Target, a putative pterin-4-alpha-carbinolamine dehydratase from Thalassolituus: MRRRLSDQELRQALSELSQWHTQLIDEAQSLTRSYPFKNFMAALTFANRIGELAESANHHPQLNVQWGRLDIFWWSHDVGGISTSDVDLARASDALFNTL

Starting design, a 93-residue minibinder: SYLAIAVAGAKSVADMAKAIRAAKVDARAESADKLVIDLDVGGKKERVTVDLTKPSRRRVSRKVGPGREVTVTVFAARDKNGNVVVIIVEREN

Computed backbone of the complex, before any changes:
């Protein structure tokens, strides 16, 4: 079961997720990273890989696909902050990126 | 219920198997490129063999009651340095 992280737990998670930061979107905290790519199709292809991961977990991010960039926003609307699922999926997103 | 295991940076399939076992999931190296994972999917043991010579995605589902289904998905690949990456995701409906 996902649960909201304490401020201390979040700081520790961010120390291990050095490319990620928090961002407030529509009054909800998100765990956010941008990934660089050579072109639009590479970014879109990775977005589809993240989509597969999200479907498998039944936990979905916001994605922003641009030429040369994918922004990922993991968030948990039902817990009022960053959850354990957001951190787990951020870690999995980095792992998937490293396999490209 | 929900479980996610993400292990990255294992230098070998044997090291990956050890890391998965540390997360209380049975796993072993069958060869330098083959990892065997014994998953508990809805109370029944399911053996998944993963071939790391290319990226792979394996999915096992089992109905565990009326309108209830457990699905385990295994993502596996090598990263740019040849290190092993495995992500195991379990969900119920």
């Amino acid at each position: 079961m996902r649960r909201r992280l304490s401020d201390q737990e979040l700081r520790q998670a961010l120390s291990e997720l050095s490319q990620w930061h928090t961002q407030l979107i529509d009054e909800a905290q998100s765990l956010t990273r941008s990934y660089p790519f050579k072109n639009f199709m590479a970014a879109l292809t990775f977005a589809n890989r993240i989509g597969e991961l999200a479907e498998s977990a039944n936990h979905h991010p916001q994605l922003n696909v641009q030429w040369g960039r994918l922004d990922i926003f993991w968030w948990s609307h039902d817990v009022g902050g960053i959850s354990t699922s957001d951190v787990d999926l951020a870690r999995a997103s980095d792992a998937l990126f490293n396999t490209l | 219920s929900y479980l996610a295991i993400a292990v990255a940076g294992a230098k070998s399939v044997a090291d990956m198997a050890k890391a998965i076992r540390a997360a209380k999931v049975d796993a072993r190296a069958e060869s330098a490129d083959k990892l065997v994972i014994d998953l508990d999917v809805g109370g029944k043991k399911e053996r998944v063999t993963v071939d790391l010579t290319k990226p792979s995605r394996r999915r096992v589902s089992r109905k565990v009651g009326p309108g209830r289904e457990v699905t385990v998905t295994v993502f596996a690949a090598r990263d740019k340095n040849g290190n092993v990456v495995v992500i195991i995701v379990e969900r119920e409906n």

The site is mostly helical and centers on target residues E52 to N58 and D88 to T99. The binder lays a sheet across it, with strands 6 and 7 covering a nonpolar patch that includes target L53, A57, A92, A95 and L96. All structures and binding outcomes here are computed predictions, not experimental measurements. Each round edits the best design so far, initially the starting design, and edits carry forward only where stated.

## Round 1

The edits are R57->N, D79->T and V89->Y, whose original residues rest against target E52, N98 and A57, respectively. Together they are predicted to compromise affinity. The variant cannot be placed reliably on the target, and no single edit can be blamed.

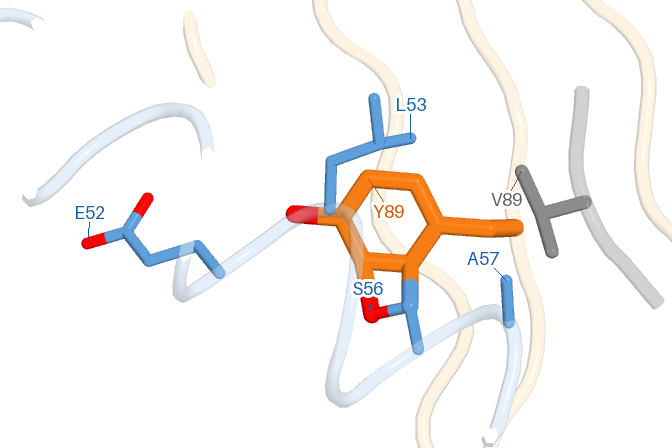
V89->Y beside target E52, L53, S56 and A57, with the old side chain gray, the new one orange and target residues blue. The close-ups each come from a single predicted structure, whose polar contacts are dashed; the text counts only contacts that most of the models share.

## Round 2

R78->E reverses a charge that grazes target T99, and V85->R replaces a valine lying against target A95 and T99. With both in place, predicted binding is weaker than for the best design so far. The new contacts are uncertain; a long, charged arginine may suit the valine's site poorly, but the charge reversal could also contribute.

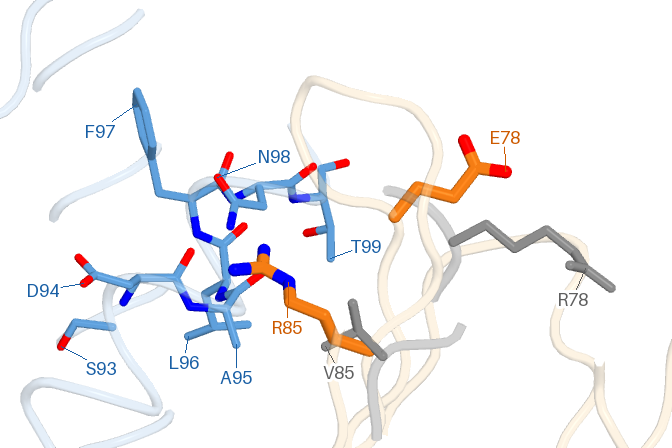
V85->R and R78->E, overlaid on the earlier design's pose, near target A95, L96, N98 and T99.

## Round 3

R57->K and V89->I alter residues touching target E52 and A57, respectively. With this pair present, the binder's grip is expected to hold. No dependable pose emerges, though conserving the positive charge and the branched nonpolar side chain may explain the tolerance.

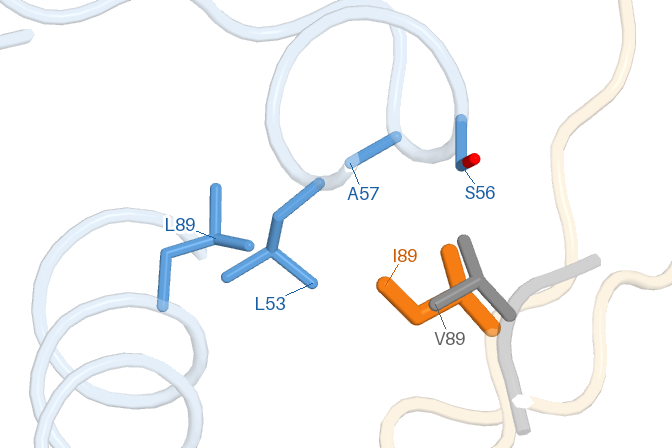
V89->I near target L53, S56, A57 and L89.

## Round 4

R78->K alone shortens the strand 6 residue that skims target T99, keeping its charge. The predicted effect on binding is an impairment. The variant's placement is uncertain, and the arginine's marginal contact does not explain the loss.

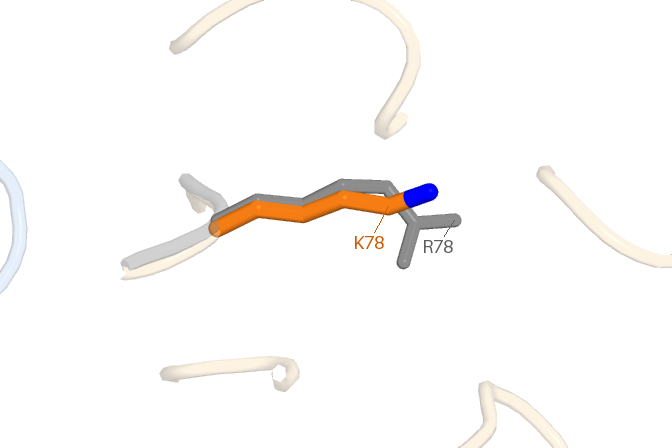
R78->K, with no target residue near enough to draw.

## Round 5

T73->H changes a contact with target S56, and R78->V a faint one with target T99. R91->S removes an arginine that hydrogen-bonds to the backbone of target E55 and leans on N58. These edits compromise modelled affinity. No reliable complex is obtained; serine is probably too short to reach that backbone, but its effect is not isolated.

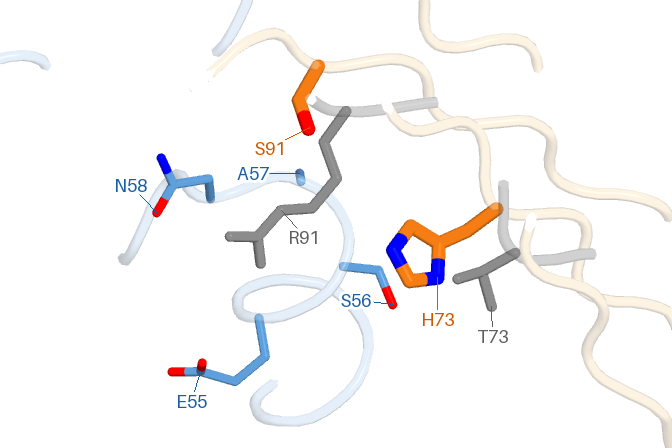
R91->S and T73->H near target E55, S56, A57 and N58.

## Round 6

I87->K replaces a strand 7 isoleucine seated on target A92 and L96. With lysine in place, computed binding is weaker than for the best design so far. Its contacts are unresolved, but the likely cost is burying a charge against nonpolar side chains that cannot replace the water it sheds.

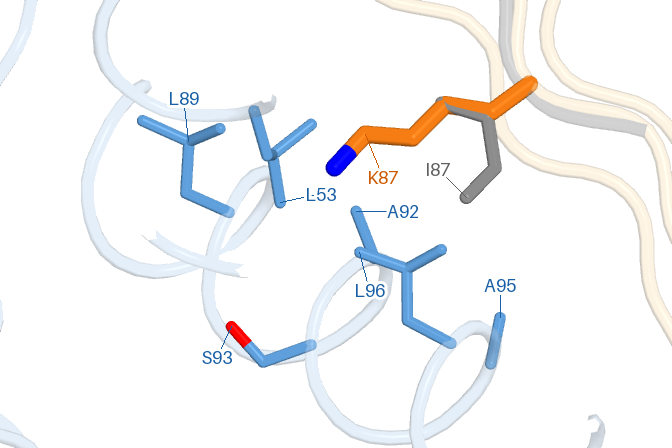
I87->K, overlaid on the earlier design's pose, among target L53, A92, A95 and L96.

## Round 7

R78->H changes the arginine at the fringe of target T99, while V85->L enlarges the residue on target A95 and T99. With both present, the binder's hold is expected to loosen. The pose is uncertain. Since an edit at binder position 78 alone is unfavorable in round 4, the leucine need not be responsible.

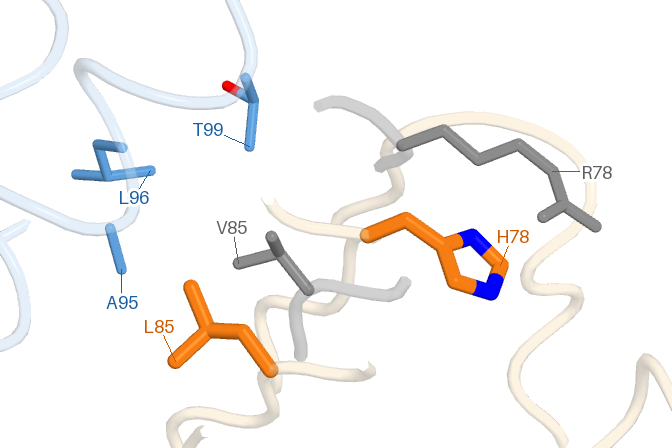
V85->L and R78->H near target A95, L96 and T99.

## Round 8

A77->G removes a strand 6 methyl group that presses on target T99. The prediction is a large improvement in binding, and the edit carries forward.

Glycine only brushes T99, but contacts change on binder strand 1: I5 gains target D88, V7 gains target R91 and A92, and A6 leaves target A92. Removing the methyl plausibly lets the sheet settle differently against the helices, so that a smaller local contact buys better packing elsewhere.

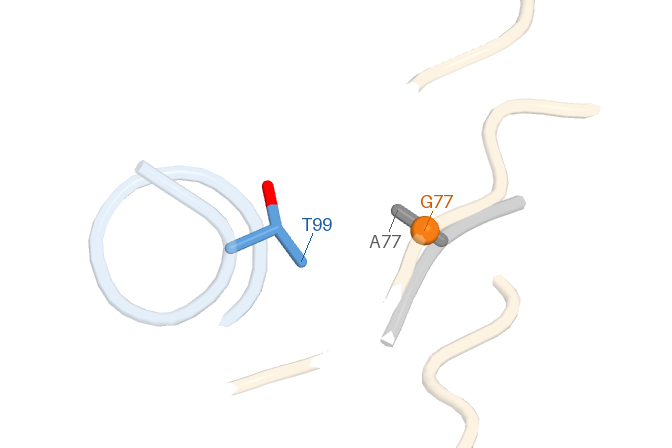
A77->G beside target T99.

## Round 9

R57->K alters a strand 5 arginine that now both packs against target E52 and forms a salt bridge with it. The edit is predicted to compromise affinity severely. Lysine keeps the salt bridge but loses the packing, and binder V7 parts from target R91. Charge alone appears insufficient in this design, where arginine's broad, flat end may help seat the sheet.

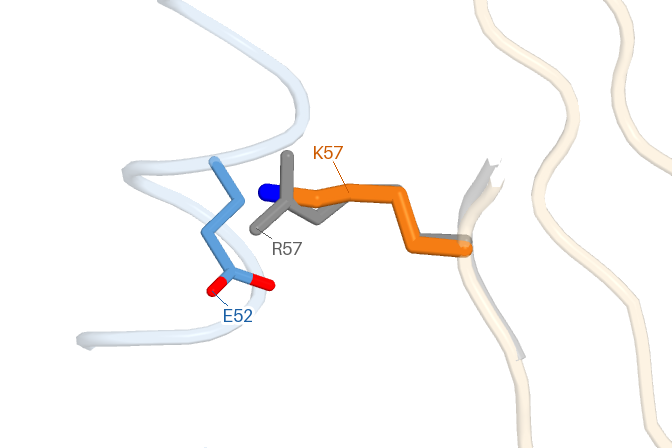
R57->K beside target E52.

## Round 10

A6->K changes a residue now without steady target contact, and V89->I extends one lying on target S56 and A57. With both in place, predicted binding is about the same as for the best design so far. The lysine finds no lasting partner, while the isoleucine also reaches target L53. There seems to be room for its extra carbon, but the pair brings no net benefit.

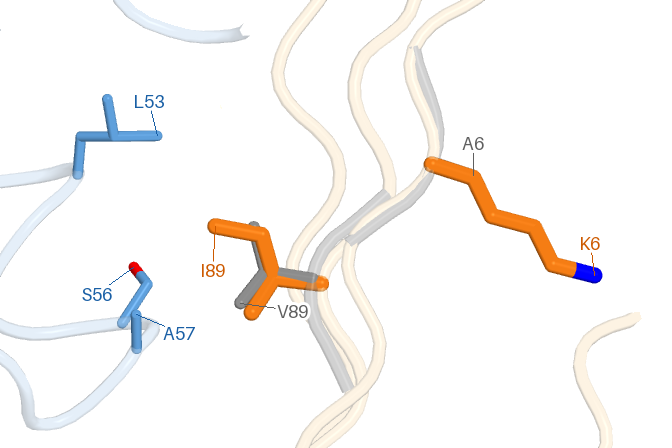
V89->I and A6->K, with target L53, S56 and A57.

## Round 11

A8->F on strand 1 and I37->L on strand 3 replace residues that make no persistent contact with the target. With this pair present, the binder's hold is expected to tighten, and both edits carry forward. Neither new residue engages the target steadily, so contacts do not explain the gain. Better packing within the binder is one possibility.

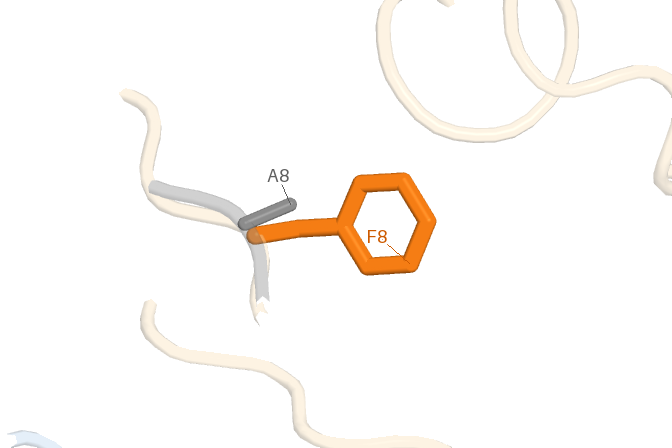
A8->F, with no target residue within drawing range.

## Round 12

A6->K, at a position lacking a steady target partner, is combined with R57->K, at the arginine that lies against and ion-pairs with target E52. The computed effect on binding is a large impairment. No trustworthy pose results. Rounds 9 and 10 cast more suspicion on R57->K, although the edits are not separated in this design.

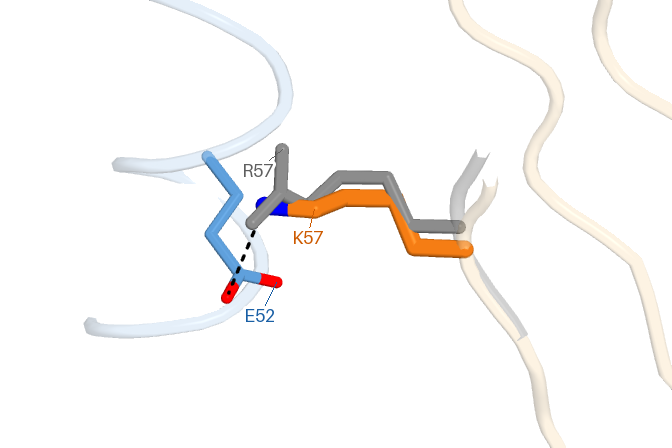
R57->K near target E52.

## Round 13

S1->M changes the binder's first residue, which grazes target M1, and T73->Q changes the threonine against target S56. The pair sharply compromises predicted affinity. Both contacts persist, leaving the loss unexplained at the interface. Threonine's branched side chain favors strands and might support the sheet, but neither edit is tested alone.

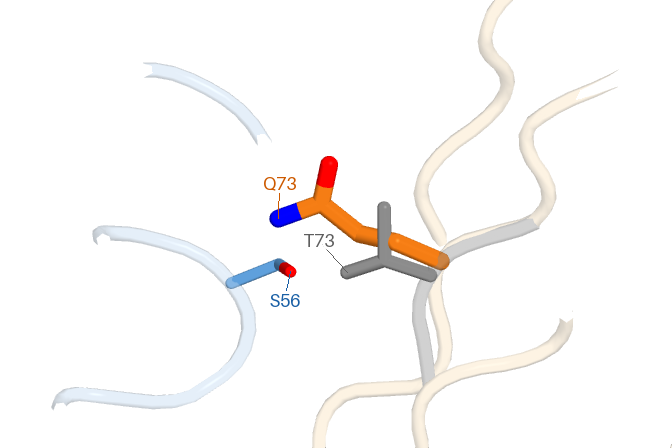
T73->Q beside target S56.

## Round 14

R57->K again replaces the arginine paired with target E52, now alongside T71->I, a strand 6 position with no regular target contact. With these in place, modelled binding roughly matches that of the best design so far.

Here lysine retains both the packing and the salt bridge with E52, while binder I71 stays off the interface. The cost of lysine therefore seems to depend on the surrounding sequence, perhaps through whether that packing survives.

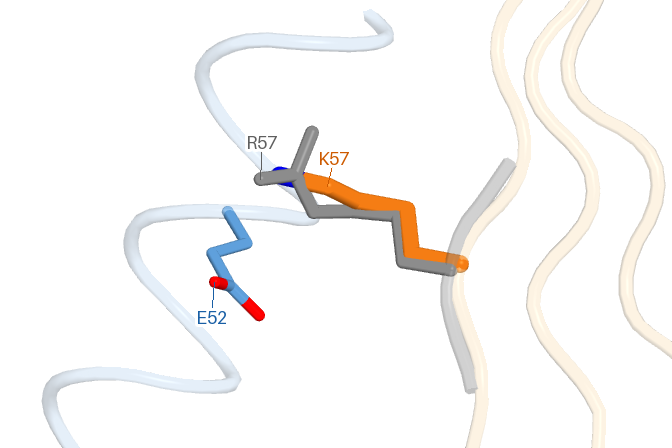
R57->K next to target E52.

## Round 15

F75->Q replaces a ring spanning target E52, L53, S56 and L96. G77->N adds a side chain next to target T99, and D79->T changes the contact with target N98. With these strand 6 edits present, the binder's hold is expected to loosen greatly. The complex is not reliably defined. Lost aromatic packing and renewed crowding at binder position 77 are both plausible causes, but cannot be told apart.

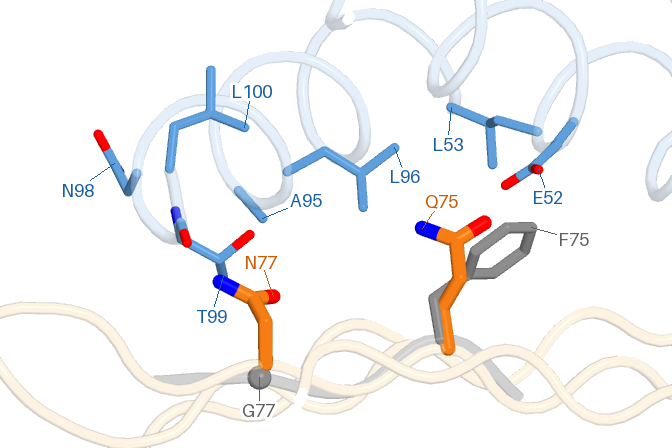
F75->Q and G77->N, overlaid on the earlier design's pose, near target E52, L53, L96 and T99.

## Round 16

A4->D on strand 1, K24->G in a loop and E90->N on strand 7 all affect residues without sustained target contact. The predicted effect on binding is an improvement, and all three carry forward. The replacements also lack steady contacts, so any benefit is presumably indirect, through binder conformation or charge distribution, and cannot be assigned to one edit.

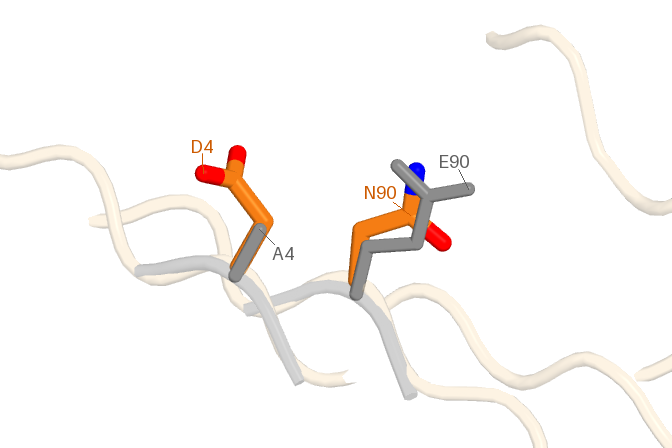
A4->D and E90->N, with no target residue close enough to show.

## Round 17

I5->W enlarges a strand 1 residue resting on target D88 and L89. The edit is predicted to compromise affinity heavily.

Tryptophan keeps those partners and adds target L53, A57 and A92. However, binder V7 loses target R91 and A92, and binder R91 loses its hydrogen bond to the backbone of target S56. The bulky ring probably makes its own contacts by propping other parts of the sheet away.

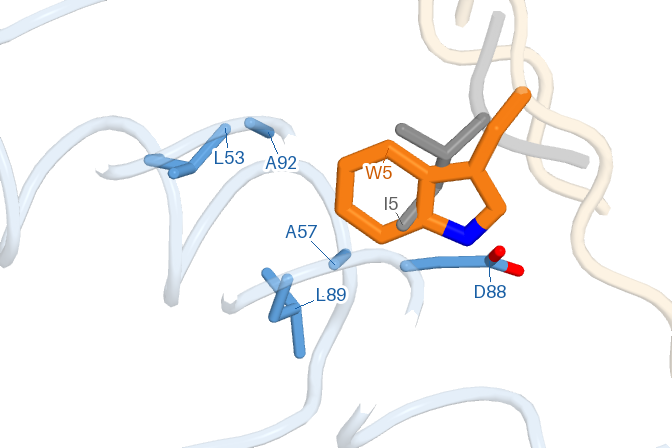
I5->W among target L53, A57, D88, L89 and A92.

## Final design and target preferences

The best design overall comes from round 16 and carries A4->D, A8->F, K24->G, I37->L, A77->G and E90->N. Its predicted binding is far better than that of the starting design, and its interface is modelled with confidence.

Final sequence: SYLDIAVFGAKSVADMAKAIRAAGVDARAESADKLVLDLDVGGKKERVTVDLTKPSRRRVSRKVGPGREVTVTVFAGRDKNGNVVVIIVNREN

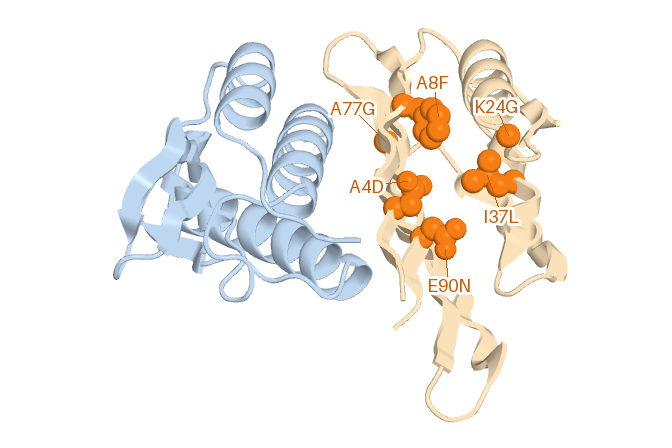
The final complex, with the target pale blue, the binder pale orange and side chains that differ from the start as orange spheres.

The predictions favor a sheet with a close-fitting nonpolar center. Binder F75 covers target E52, L53, S56 and L96, and binder I87 covers target A92, A95 and L96. Branched aliphatic binder residues surround them: V85 on target A95 and T99, V89 on target S56 and A57, I5 on target D88 and L89, V7 on target R91 and A92, and L3 on target A57. Glycine is preferred at binder position 77, opposite target T99, and gives the only gain traced to a single edit.

At the rim, the favored designs keep polar residues. Binder R57 pairs with target E52, where lysine is an unreliable substitute, and binder R91 reaches the backbone of target S56. Binder T73 and D79 meet target S56 and N98, although they and binder R91 are changed only in combinations.

The predictions argue against a positive charge at binder position 87, a bulky ring at position 5 and replacement of binder R78, and less conclusively against polar residues at positions 75 and 85. They favor the fit of the whole sheet over added contacts at any one residue, and they leave room for gains from positions outside the interface.